Student: The target is the chloroplast ATP synthase epsilon chain: MSIHISIIAPDRTVWDANAEEVILPSSTGQLGILKGHAPLLTALDIGVMRVRVDRDWTPIVLLGGFAEIENDELTILVNGAEEASQIDRDQAQRDLEEMTVKFNEATTNKERIEATQNLRKARARLQAVSA

The starting binder is a nanobody: EVQLQASGGGLVQAGGSLRLSCAASGSFSGRLRWAWYRQSPGKERELVAKSYGTWTRYADSVKGRFTISNDAAKNTVDLQMNSLKPEDTAVYYCNAIILGSDASGNYAISVWGQGTQVTVSS

Folding the sequences together gives this model.
């Protein structure tokens, strides 16, 4: 009993596999997808997607985008994505510290927007490897 | 506001070819996910093809015969339709989803073009 998942960045397919359950970082909170889910289009936050095969969950960092589900096909179109297995925990911690400083130092509206997004990315990357 | 303009439909004999084109105009930022859908009389609208960057996907009924392509510089998508069959007769619609981000988060906007008729005769 499975759904087919495609995670697509503009330059590559990041993930293409079947899974039994997916939890998405939807704009309204965590969104769970199982086989038989009704058709849906939803925006995604910068956050951690989790994919289950049997009892194994795989965390994947998503850098925003959207998800479409229809007929047990889940298509996730993102600005970027990164599997937790590709993230170094110590580097993720250092990045979070650096982005926190940049967020505290931001003074213009443009700087605040960029710093907020970078901070969310850094938090998601650390969250993905800290489970 | 973003608008889509589709063109290239018409009447063609079975075995022939047509090329549909769809252009996005207006003010937008972010990446486009392109799609072509079609609707035959008495049937529900169905997906024909999707494109995002270099990624494409096709309905089984058109795989090998149709090719979707996009031009990011012009904000256009084309559908090259070869080996046409009477079953391909439908109104074809282009669709775009605009992907973007801002300080409030990520967003998606779905936009539809007007249909263009494709008629394939025996």

Where do they meet?

Tutor: Mainly on the target's strands, around hydrophobic Ile8, Leu41, Phe66 and Leu77 and acidic Glu68, and on nearby loops. Numbering is sequential along each chain, not by an antibody scheme. All structures and binding effects here are predicted, not measured.

Student: What does p.Ser110Asp do in the binder's CDR3?

Tutor: Ser110 only grazes target Leu41. The change is expected to be neutral, so the starting design remains the template, our best so far. Aspartate stays just as peripheral, although binder Thr54 gains a hydrogen bond to target Pro10's backbone.

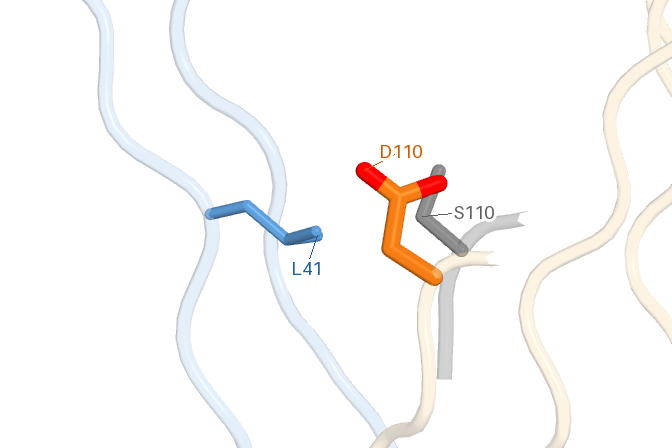
The change p.Ser110Asp beside target Leu41, with the old side chain gray, the new one orange and target residues blue. In every panel, a dashed line is a polar contact in that particular model; only those that persist from model to model count as bonds in the text.

Student: And p.Ile97Val?

Tutor: Ile97, in CDR3, rests against target Leu41 and Phe66. This is expected to make little difference. Valine keeps both contacts, so the missing carbon seems dispensable.

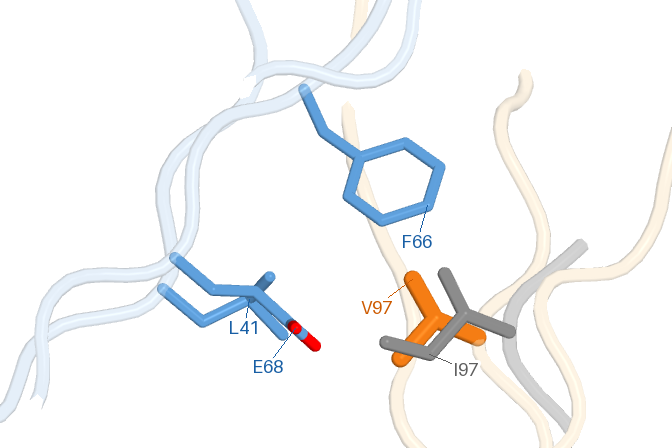
The change p.Ile97Val with target Leu41, Phe66 and Glu68.

Student: What about p.Tyr52Ser?

Tutor: Tyr52, in CDR2, covers target Ile8, Pro10 and Leu77. Serine is expected to hurt badly. The mutant has no reliable placement, probably because so small a polar group cannot cover that hydrophobic patch.

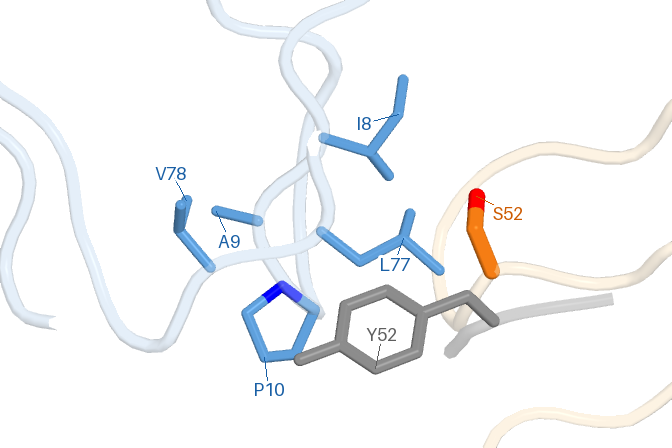
The change p.Tyr52Ser laid onto the template's pose, with target Ile8, Pro10 and Leu77.

Student: How does p.Lys50Tyr/p.Trp55Asp/p.Asn106Leu fare?

Tutor: In CDR2, Lys50 forms a salt bridge with target Glu68, and Trp55 lies against target Ile8 and Thr75. CDR3's Asn106 brushes target Ala43 and Asp45. Together the changes are expected to hurt greatly, and no dependable pose emerges. Losing the charge pair or the aromatic cover could explain it, but neither is isolated.

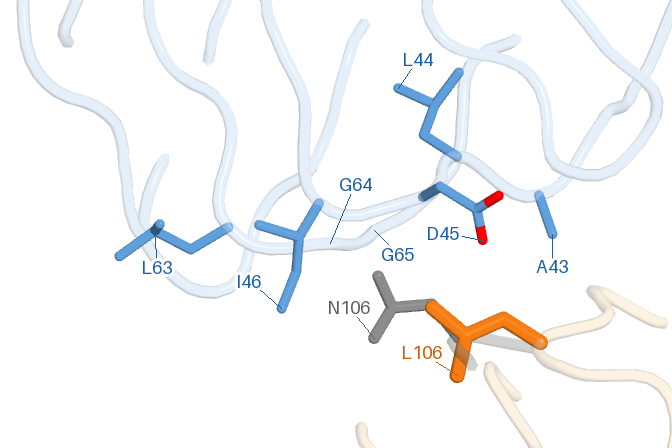
The change p.Asn106Leu with target Ala43, Asp45 and Gly64.

Student: And p.Arg33Thr/p.Asp102Ala/p.Gly105Lys?

Tutor: CDR1's Arg33 touches target Phe66 and Leu77 and pairs with Glu68; CDR3's Asp102 and Gly105 have no lasting contacts. The combination is expected to hurt severely. Its placement is uncertain. Arginine's loss may matter, but so may either CDR3 change.

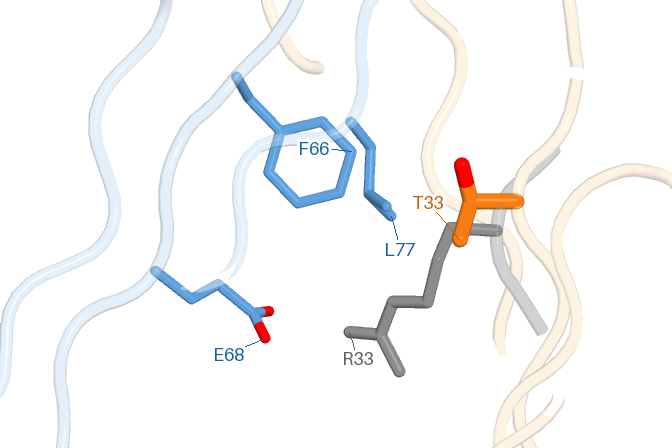
The change p.Arg33Thr with target Phe66, Glu68 and Leu77.

Student: What of p.Asp102Tyr?

Tutor: Asp102 has no regular partner on the target. Replacing it is expected to neither help nor hurt. Tyrosine finds no partner either, which probably explains that.

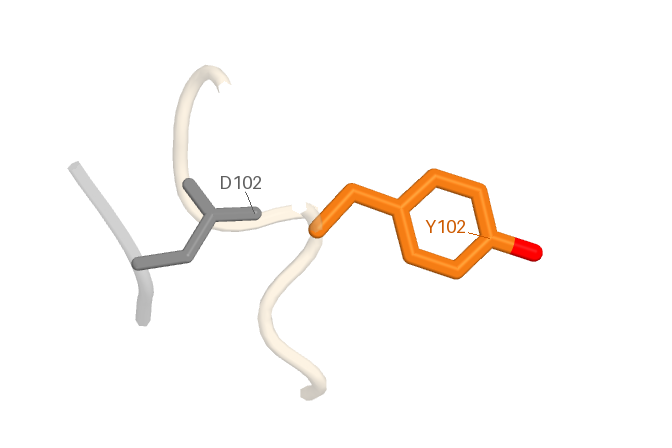
The change p.Asp102Tyr, with the old binder laid onto the new pose and no target residue close enough to draw.

Student: What happens with p.Trp55Met?

Tutor: Trp55 leans on target Ile8 and Thr75. Methionine is expected to hurt. The mutant cannot be placed with confidence, suggesting that a flexible hydrophobic chain is a poor substitute for the broad ring.

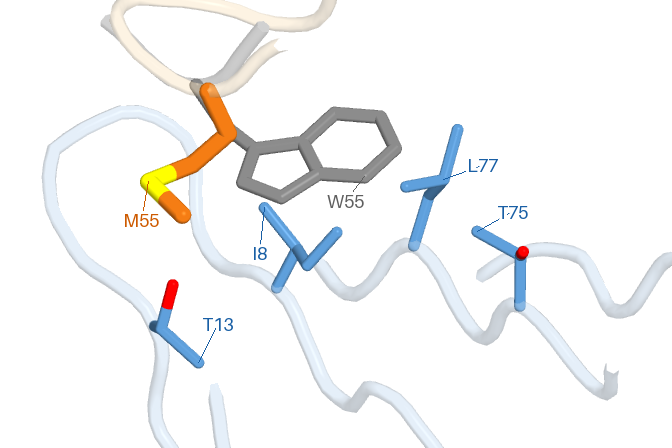
The change p.Trp55Met with target Ile8, Thr75 and Leu77.

Student: And p.Asn106Tyr?

Tutor: Asn106 only skims target Ala43 and Asp45. This change is expected to help, and the mutant becomes the template. Tyrosine settles against target Ile46 and Gly64, plausibly because glycine leaves room for a flat ring against the backbone.

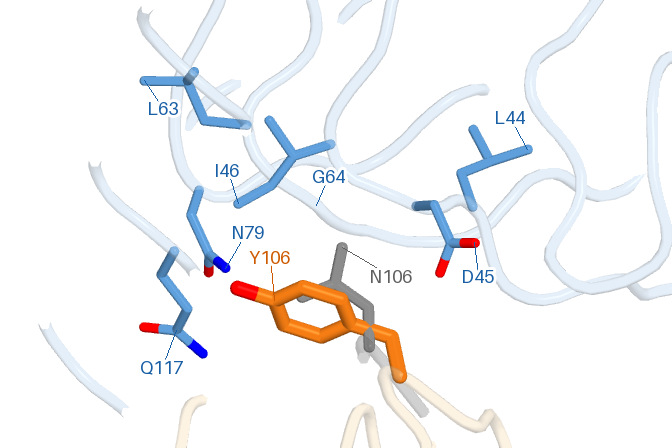
The change p.Asn106Tyr with target Asp45, Ile46 and Gly64.

Student: How about p.Ile97Trp?

Tutor: In this template, Ile97 meets target Leu41, Phe66 and Glu68. Tryptophan is expected to help and is carried forward. It keeps those contacts and reaches target Leu77, while binder Tyr52 gains target Val78. Fuller packing apparently outweighs two lost salt bridges, from binder Arg33 and Arg57 to target Glu68 and Glu73 respectively.

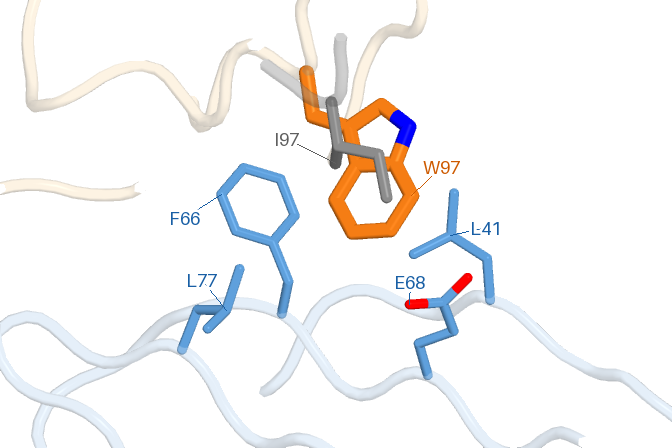
The change p.Ile97Trp with target Leu41, Phe66, Glu68 and Leu77.

Student: What does p.Trp55Thr/p.Trp97Val/p.Tyr107Val do?

Tutor: Trp55 now touches target Ile8, Thr75 and Leu77, Trp97 spans the patch just described, and Tyr107 grazes target Ala43. The set is expected to hurt substantially. Thr55 retains only target Ile8, Val97 only target Leu41 and Phe66, and Val107 remains marginal. Shrinking both tryptophans probably sacrifices too much packing, though individual effects cannot be separated.

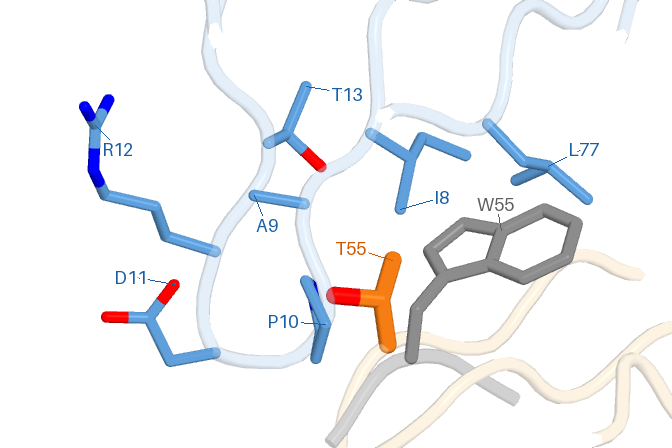
The change p.Trp55Thr with target Ile8, Pro10 and Leu77.

Student: And p.Asp102Arg?

Tutor: Asp102 still makes no persistent contact. No real effect is expected. Arginine makes none either, so charge here seems unimportant.

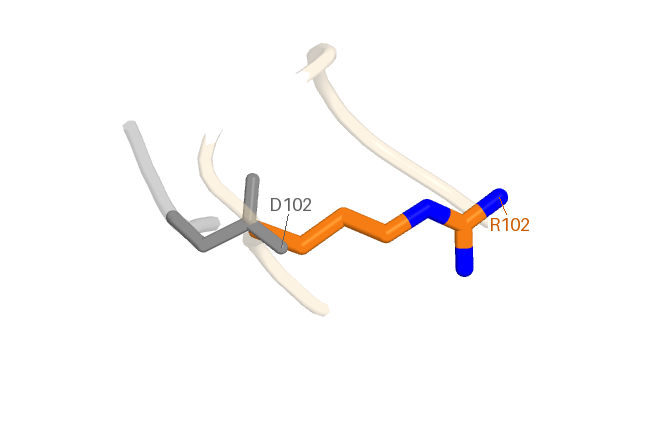
The change p.Asp102Arg, with no target residue near enough to draw.

Student: What about p.Trp97Val/p.Ser101Tyr/p.Tyr106Leu?

Tutor: Trp97 covers its usual patch, and Ser101 hydrogen-bonds to target Gln117. Tyr106 now lies against target Asp45 and Gly64, its backbone hydrogen-bonding to that aspartate. These changes are expected to hurt. Val97 loses target Glu68 and Leu77, Tyr101 finds no stable partner, and Leu106 touches target Ala43, with a backbone hydrogen bond to target Ser27. Any of the three could contribute.

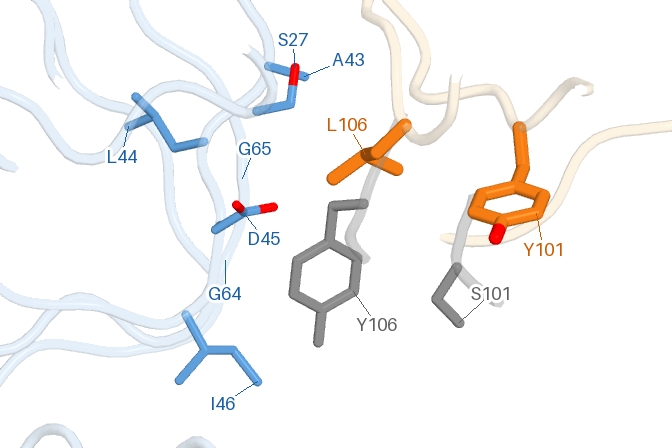
The changes p.Ser101Tyr/p.Tyr106Leu with target Ser27, Ala43, Asp45 and Gly64.

Student: And p.Tyr106Leu alone?

Tutor: Tyr106 engages target Asp45 and Gly64, as before. Leucine is expected to hurt sharply. It contacts target Gly64, Gly65 and Phe66, the pose shifts, and binder Tyr52 loses target Ala9 and Val78. The ring may help position the whole binder. The contacts don't establish why the triple mutant suffers less.

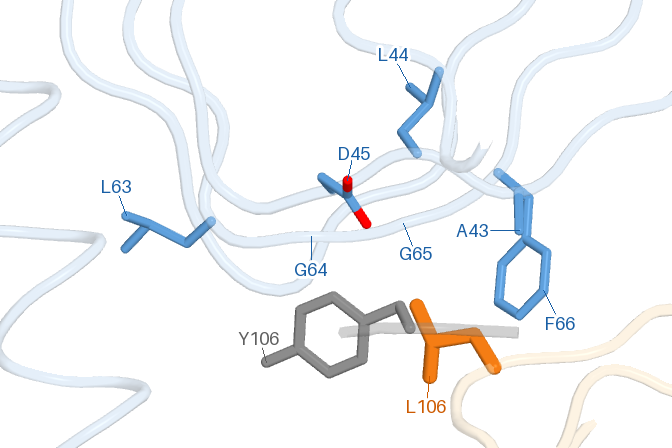
The change p.Tyr106Leu with target Asp45, Gly64, Gly65 and Phe66.

Student: How does p.Gly105Leu fare?

Tutor: Gly105 lightly brushes target Asp45 and Arg120. This is expected to hurt a great deal. Leucine makes no lasting contact, while binder Trp55 loses target Leu77 and binder Trp97 loses target Phe66. Perhaps glycine permits a loop shape that leucine cannot adopt.

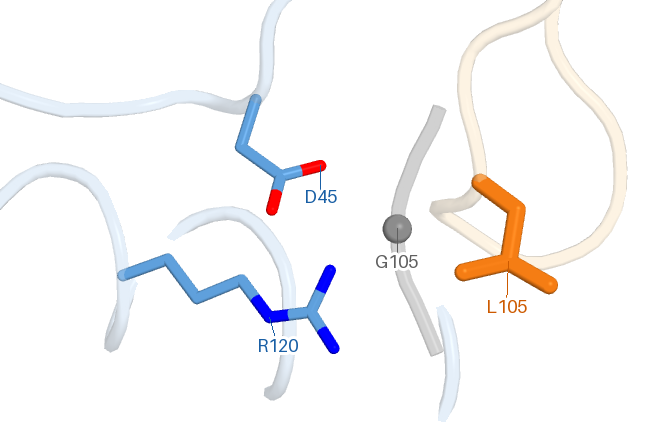
The change p.Gly105Leu with target Asp45 and Arg120.

Student: And p.Arg31Lys/p.Ser101Leu/p.Ser110Asp?

Tutor: CDR1's Arg31 rests on target Pro10, Ser101 hydrogen-bonds to target Gln117, and Ser110 has no consistent contact. The combination is expected to help and becomes the template. Lys31 keeps target Pro10, Asp110 stays free, and Leu101 nestles against Ile113 and Gln117 on a target helix. That added packing is a plausible reason, but no mutant isolates it.

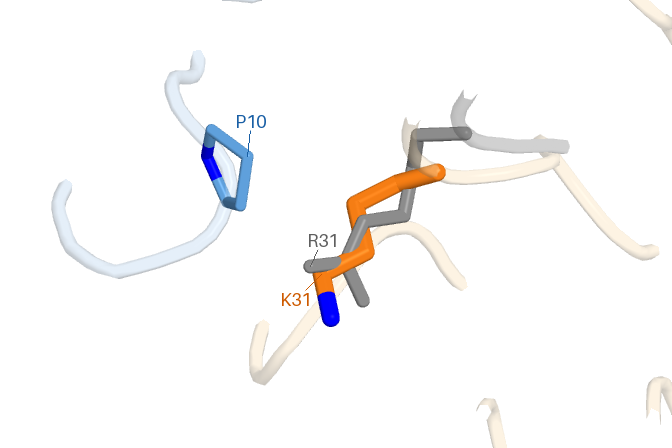
The change p.Arg31Lys with target Pro10.

Student: Which design is best overall?

Tutor: The one carrying p.Arg31Lys/p.Ile97Trp/p.Ser101Leu/p.Asn106Tyr/p.Ser110Asp, predicted to be far better than the start, with a confidently modelled interface: EVQLQASGGGLVQAGGSLRLSCAASGSFSGKLRWAWYRQSPGKERELVAKSYGTWTRYADSVKGRFTISNDAAKNTVDLQMNSLKPEDTAVYYCNAWILGLDASGYYAIDVWGQGTQVTVSS

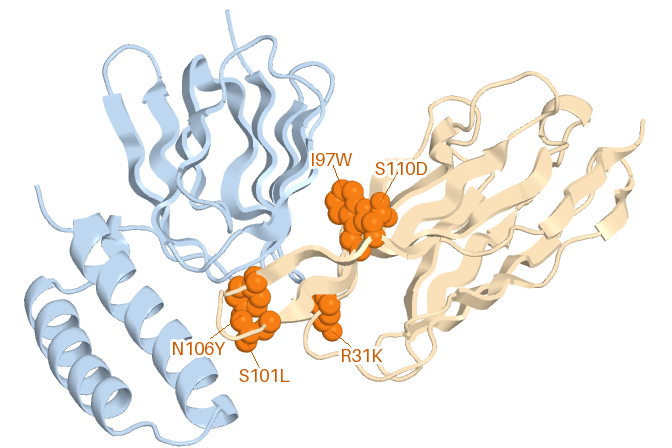
The whole final complex, with the target pale blue, the binder pale orange and side chains that differ from the start as orange spheres.

Student: So what does this target want from a binder?

Tutor: The predictions favor broad aromatic side chains: binder Tyr52 and Trp55 over target Ile8 and Leu77, binder Trp97 across target Leu41, Phe66 and Leu77, and binder Tyr106 beside target Gly64 and Asp45. The best design also pairs binder Lys50 with target Glu68 and sets binder Leu101 against the helix, though neither is tested alone. Binder positions 102 and 110 appear tolerant. The predictions argue against trading those four rings for smaller or aliphatic side chains, and against bulk at binder Gly105, however little it touches.